The target is a cupin domain-containing protein from Arthrobacter. Its binding site is formed mainly by β-strands and combines an exposed strand edge with a hydrophobic surface bordered by charged residues.

Target sequence: MSVKTAEWFSAPGLELEHQPIPAADVLAGNPGTAIRELEPLDGASVGIWEMTPGTATDTEAEEVFVVLSGKARIEFLDTGDFLDIAAGDVVRLRAGQRTAWTVTQTLRTVYFASE

Starting minibinder, 81 residues: DRRRRRSRFRAINFTLEDPGGEEYHFRFILRPDDDDDDDDDDELSEEDFRMLLLAIRILARVLGLEGIRLKFFPSSIENVQ

The binder's second strand pairs with the backbone of target Gly88 and Val90, while its helix lies across target Trp8, Val64, Val66, Val110 and Phe112. All structures and outcomes here are computed predictions, not laboratory measurements. Each variant is made from, and compared with, the best design so far, called the incumbent. Substituted residues belong to the binder, and the partners they contact belong to the target.

## Variant 1

In Arg27→Thr/Phe28→Ala/Arg31→Glu/Arg57→Gln, the outgoing Arg27 and Arg57 form salt bridges with Asp89 and Asp42 respectively, Phe28 covers Val90, and Arg31 lies against Arg94. The variant ranks far lower. Glu31 pairs with Arg94, but the earlier bridges disappear and Ala28 hardly reaches Val90. Lost packing at the strand edge plausibly contributes.

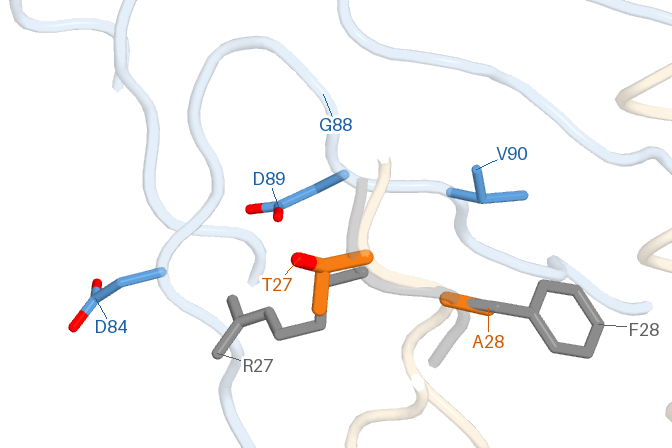
Arg27→Thr/Phe28→Ala near target Asp89 and Val90, with old side chains gray, new ones orange and target residues blue. Only one of the repeated predictions is pictured each time, with dashes for its possible hydrogen bonds; only those that persist from model to model count as bonds in the text.

## Variant 2

Leu54→Tyr/Arg61→Met/Val62→Leu alters the helix, where Leu54 touches Phe112, Arg61 touches Trp8 and Leu41, and Val62 meets Trp8, Leu68 and Val110. Predicted binding is improved, and this becomes the incumbent. Tyr54 keeps Phe112, adds Leu41 and hydrogen-bonds to Asp42, whereas Met61 has no stable partner and Leu62 retains only Val110. A ring with a polar tip may suit this border between hydrophobic and acidic surface, although its effect is not isolated.

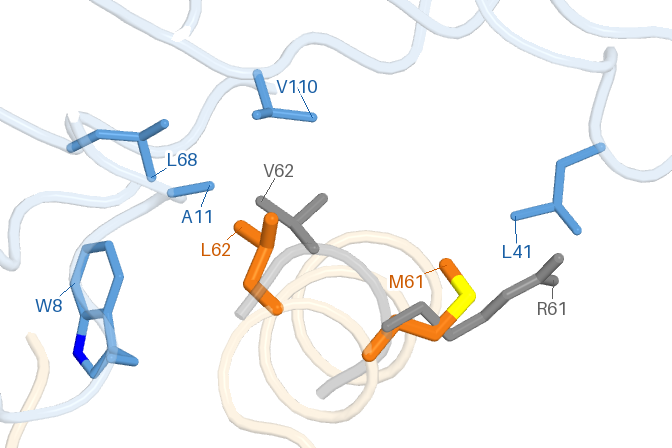
Arg61→Met/Val62→Leu near target Trp8, Leu41, Leu68 and Val110.

## Variant 3

Of the residues replaced in Asp1→Gln/Arg3→Asn/Phe9→Leu, only Phe9 engages the target, at Phe76, Asp81, Phe82 and Leu83. The ranking is essentially unchanged, so the incumbent stays. Leu9 keeps all but Phe82, suggesting that a smaller hydrophobic side chain suffices.

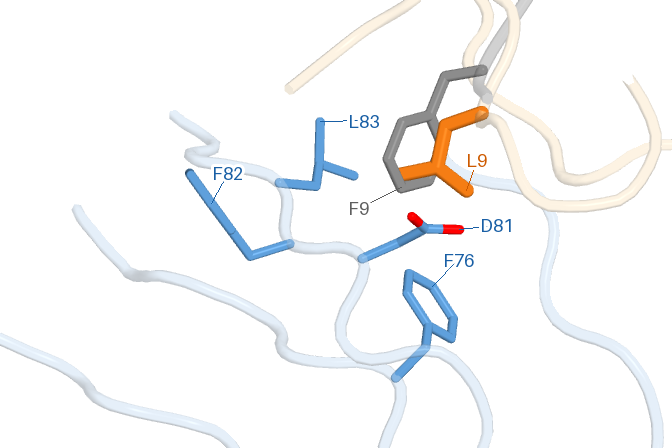
Phe9→Leu beside target Phe76, Asp81, Phe82 and Leu83.

## Variant 4

Ile29→Asp/Arg31→Asp/Leu59→Val replaces Ile29, which rests on Leu83 and Asp89, Arg31, now paired with Asp78, and Leu59, which contacts Val66. Predicted binding is sharply reduced, and no reliable complex emerges. Carboxylates near an acidic stretch of the target could be repelled, and valine may be too short for Val66.

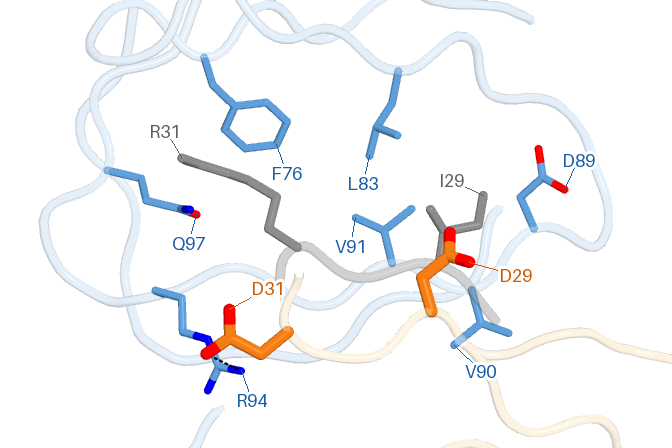
Ile29→Asp/Arg31→Asp among target Phe76, Leu83, Asp89 and Arg94.

## Variant 5

Before Phe28→Trp/Glu47→Arg/Leu63→Trp, Phe28 lies on Val90 and Arg92, Glu47 bridges to Arg92 near Glu62, and Leu63 grazes the target's Phe9. This variant falls far below the incumbent and cannot be placed with confidence. Repulsion between Arg47 and target Arg92 is one possible cause, and crowding by the tryptophans is another.

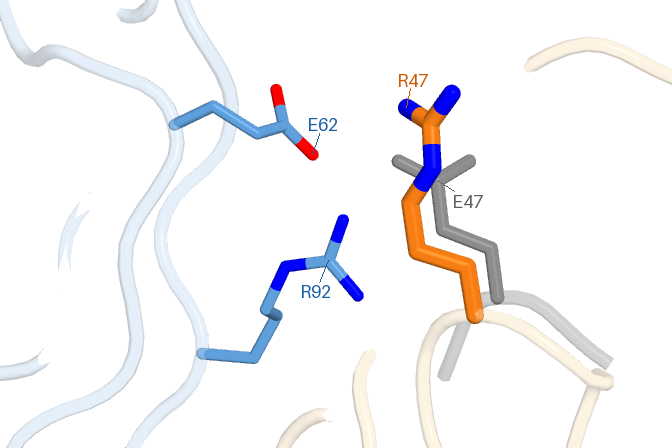
Glu47→Arg beside target Glu62 and Arg92.

## Variant 6

Phe28→Tyr/Asp48→Trp/Met51→Leu changes the ring over Val90, an aspartate paired with Arg92 and Arg94, and a methionine nestled among Glu62, Glu63, Val64, Arg92 and Phe112. It ranks much lower, with an uncertain binding mode. Tryptophan cannot form salt bridges, and branched leucine may fit poorly where flexible methionine sits.

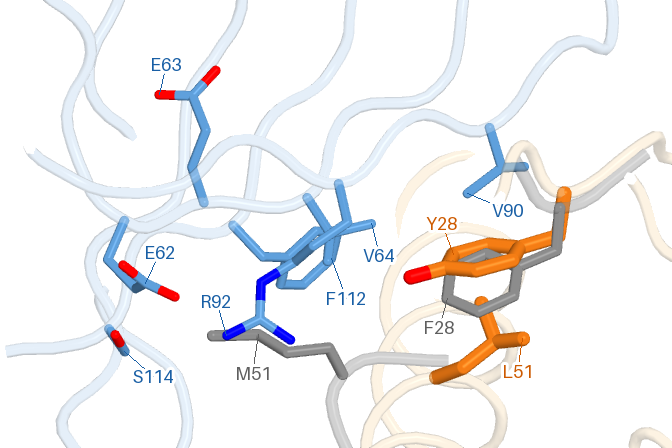
Phe28→Tyr/Met51→Leu with target Val64, Val90, Arg92 and Phe112.

## Variant 7

Arg3→Asn/Phe26→Tyr/Ile29→Leu/Leu30→Tyr mainly concerns the pairing strand, where Phe26 meets Gly88, Ile29 meets Leu83 and Asp89, and Leu30 meets Arg92. The variant ranks higher and is carried forward. These contacts persist, and Leu29 also reaches Val91 while keeping its backbone hydrogen bonds to Val90 and Arg92. Fuller packing along the strand may explain the gain, which cannot be assigned to one substitution.

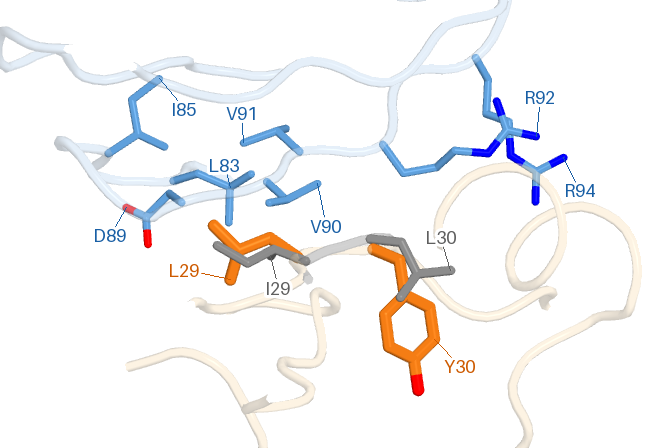
Ile29→Leu/Leu30→Tyr along target Leu83, Val91 and Arg92.

## Variant 8

In Asn3→Arg/Tyr26→Phe/Glu66→Ala/Ile77→Val, only Tyr26 has a steady partner, Gly88. Predicted binding is unchanged. Phe26 makes the same contact, so the hydroxyl appears dispensable.

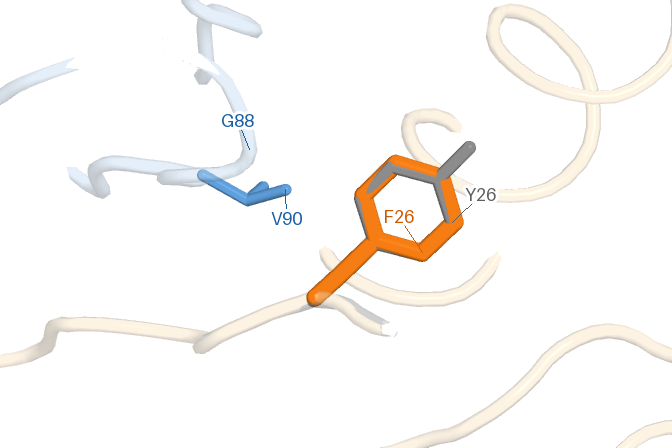
Tyr26→Phe near target Gly88 and Val90.

## Variant 9

Phe9→Glu/Glu47→His/Ile58→Leu/Glu66→Gly affects Phe9 on Phe76, Asp81 and Leu83, Glu47 paired with Arg92 and Arg94, and Ile58 on Trp8, Val110 and Phe112. The result ranks lower. Leu58 keeps its partners, His47 has hydrogen bonds in place of salt bridges, and Glu9 sits close to Asp81. That like-charge pairing, on a largely hydrophobic patch, is a likely cost.

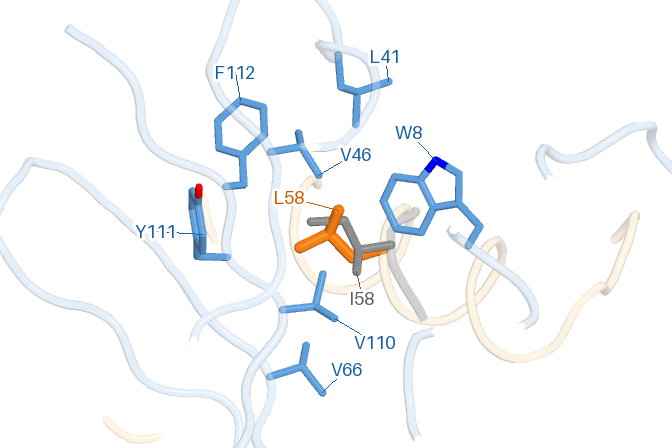
Ile58→Leu among target Trp8, Val46, Val110 and Phe112.

## Variant 10

Phe9→Leu/Arg31→Met/Ile58→Leu revisits the Leu83 and Val110 patches and removes an arginine now bonded to Thr79 and Asp81. It ranks level with the incumbent. Leu9 retains only Leu83, Met31 lies against Phe76 and Asp81, and Leu58 trades Phe112 for Tyr111. The new packing may offset the losses.

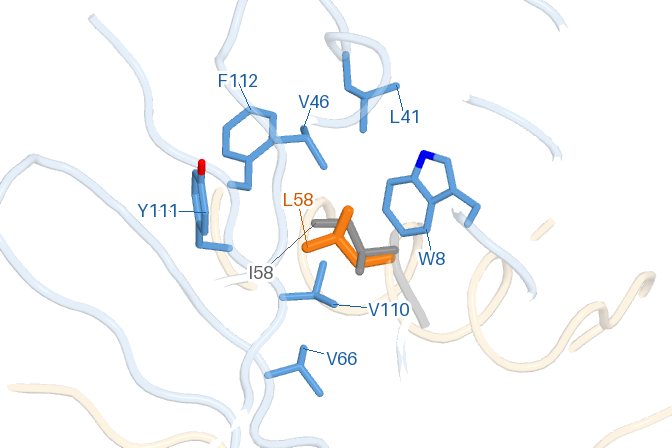
Ile58→Leu with target Trp8, Val110, Tyr111 and Phe112.

## Variant 11

In Arg27→Asn/Arg31→His/Tyr54→Trp/Gly64→Tyr, the old Arg27 bonds to Asp84 and Asp89, Arg31 to Thr79 and Asp81, and Tyr54 to Asp42, while Gly64 has no stable partner. Predicted binding is greatly reduced. Although Asn27 hydrogen-bonds to Asp89 and Tyr64 reaches Trp8, Trp54 lacks the bond to Asp42, and binder Arg57 loses its bridge to the same aspartate. The larger ring may disturb this polar rim.

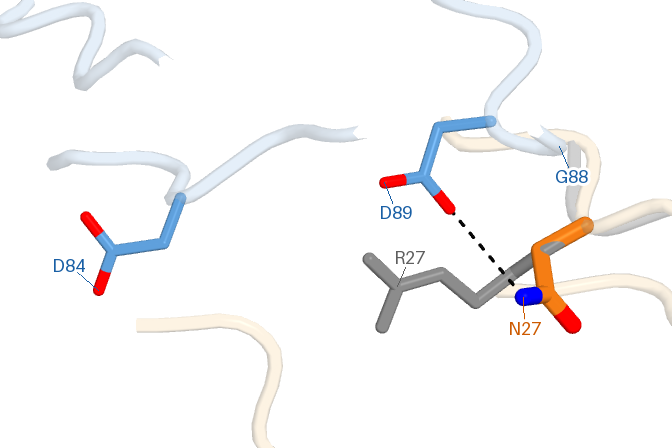
Arg27→Asn beside target Asp84, Gly88 and Asp89.

## Variant 12

Arg8→Met/Ile58→Val/Leu59→Lys replaces an arginine that just brushes Asp81, together with the helix residues covering Trp8, Val110, Phe112 and Val66. The ranking drops steeply, and the complex has no dependable geometry. Burying lysine against Val66 is probably costly, and valine may underfill the neighbouring site.

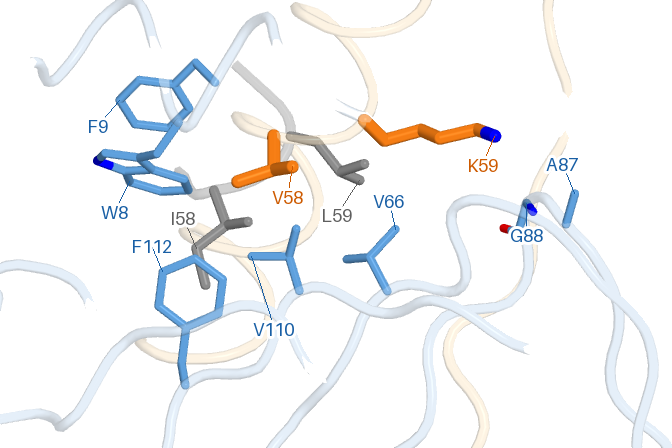
Ile58→Val/Leu59→Lys near target Trp8, Val66, Val110 and Phe112.

## Variant 13

Asp1→Gln/Phe72→Leu/Asn79→Pro involves loop residues without lasting target contacts. Predicted binding stays about the same. The replacements also lack partners, which presumably explains the tolerance.

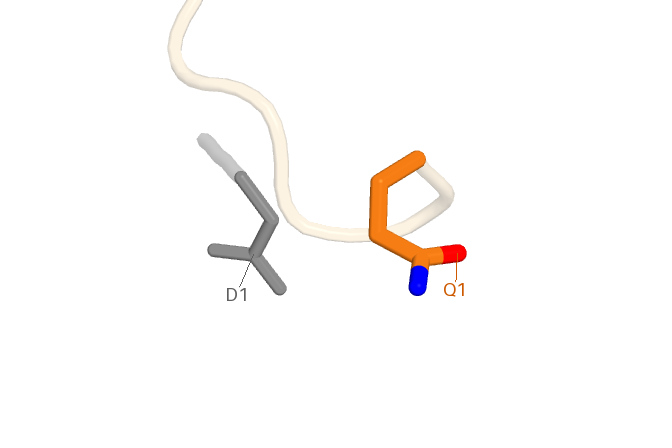
Asp1→Gln, with the old binder laid onto the new pose and no target residue close enough to draw.

## Variant 14

Ile58→Lys/Met61→Val/Leu62→Val alters residues that all touch Trp8 in the incumbent, with Ile58 and Leu62 also on Val110. This variant ranks far lower. Lys58 leaves Trp8 and Val110 for a salt bridge with Asp42, the binder shifts, and its Leu29 loses backbone pairing with Arg92. The new bridge apparently cannot repay the disrupted packing.

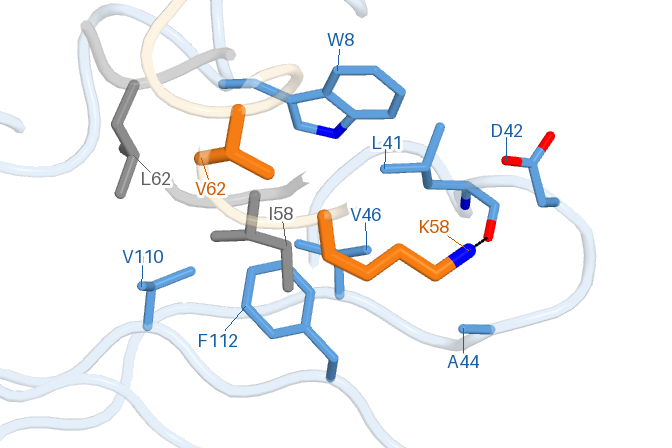
Ile58→Lys/Leu62→Val among target Trp8, Asp42, Val110 and Phe112.

## Variant 15

Phe14→Met/Tyr26→His/Arg27→Tyr/Phe28→Trp exchanges the phenylalanines on Val90, the tyrosine on Gly88 and the arginine paired with Asp89. A large reduction in predicted binding follows, without a trustworthy placement. Every variant replacing Phe28 fares badly, hinting at a close fit there, though other substitutions always accompany it.

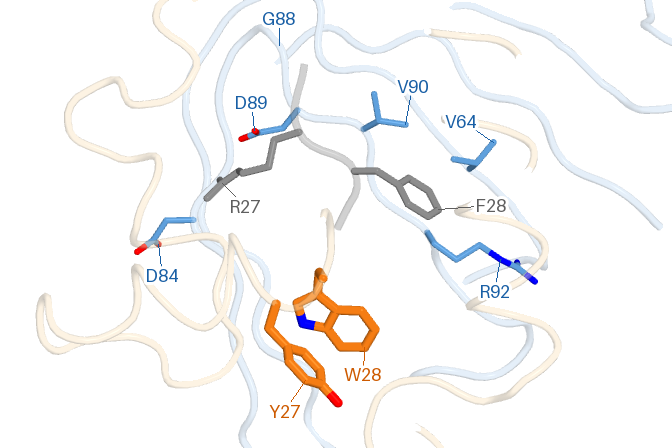
Arg27→Tyr/Phe28→Trp laid onto the earlier design's pose, near target Asp89, Val90 and Arg92.

## Variant 16

In Ile12→Leu/Glu47→Ser/Ile58→Leu, Ile12 has no steady partner, Glu47 bridges to Arg92 and Arg94, and Ile58 covers Trp8, Val110 and Phe112. The ranking holds steady. Ser47 hydrogen-bonds to Arg92 and Leu58 adds Tyr111. Thus position 47 seems not to require a charge, and Leu58 is unlikely to explain the decline of variant 9.

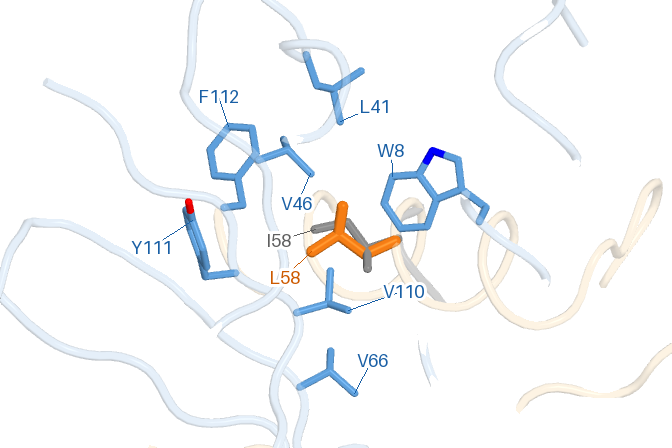
Ile58→Leu against target Trp8, Val110, Tyr111 and Phe112.

## Variant 17

Asn3→Gln/Arg27→Tyr/Glu66→Thr reaches the interface only through Arg27, which bonds to Asp84 and Asp89. Predicted binding is unchanged. Tyr27 loses those interactions but preserves backbone pairing with Gly88 and Val90, while binder Arg8 gains a bridge to Asp81. Losing the arginine therefore seems insufficient to explain variants 1, 11 and 15.

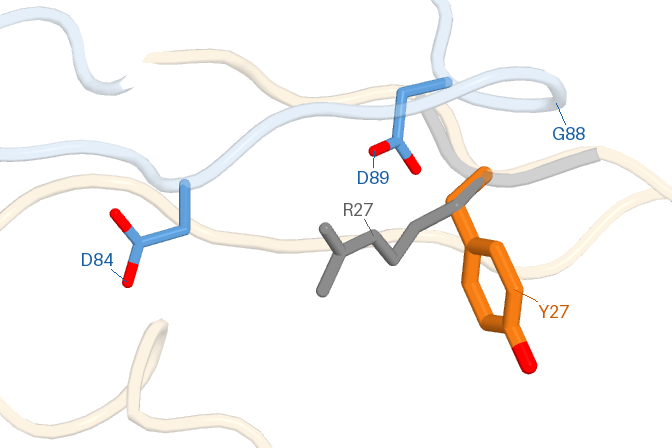
Arg27→Tyr beside target Asp84, Gly88 and Asp89.

## Variant 18

Arg8→Leu/Tyr54→Arg/Leu59→Met/Glu66→Tyr affects Arg8 at the fringe of Asp81, Tyr54 on Leu41, Asp42 and Phe112, and Leu59 on Val66. It ranks lower. Leu8 settles on Thr79 and Asp81 and Met59 adds Val90, but Arg54 retains only Phe112. As in variant 11, losing tyrosine's bond to Asp42 may contribute.

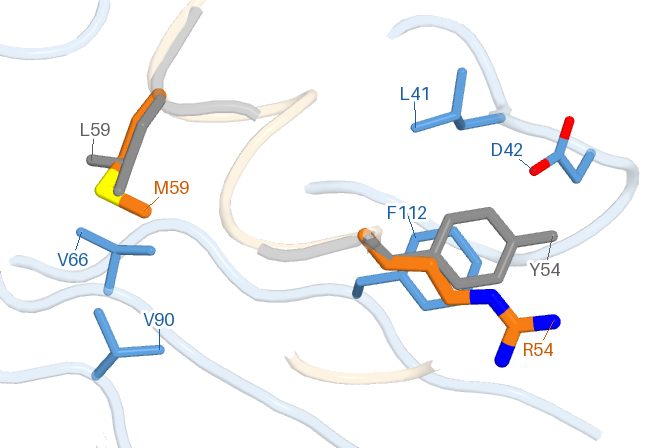
Tyr54→Arg/Leu59→Met near target Leu41, Asp42, Val66 and Phe112.

## What the predictions favor

The best design is variant 7, which ranks above the start and carries Arg3→Asn/Phe26→Tyr/Ile29→Leu/Leu30→Tyr together with Leu54→Tyr/Arg61→Met/Val62→Leu.

Final sequence: DRNRRRSRFRAINFTLEDPGGEEYHYRFLYRPDDDDDDDDDDELSEEDFRMLLYAIRILAMLLGLEGIRLKFFPSSIENVQ

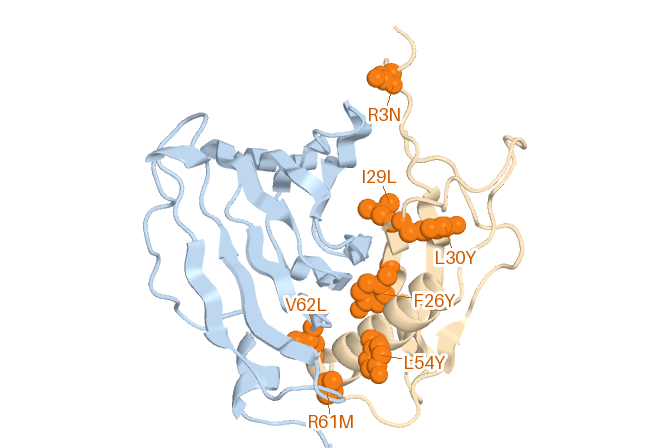
The final complex, with the target pale blue, the binder pale orange and side chains that differ from the start as orange spheres.

The predictions favor a binder strand whose backbone at positions 27 and 29 pairs with target Gly88, Val90 and Arg92, with phenylalanine at 28 and an aliphatic residue at 29. On the helix they favor methionine at 51, tyrosine at 54 beside target Asp42, isoleucine or leucine at 58, and leucine at 59 and 62. Binder Asp48 complements target Arg92 and Arg94, while position 47 tolerates serine and position 9 accepts phenylalanine or leucine.

The predictions disfavor charge at binder positions 9, 29, 58 and 59, arginine at 47 facing target Arg92, and replacement of binder Phe28 or Tyr54. Because every variant combines substitutions, these preferences remain inferences.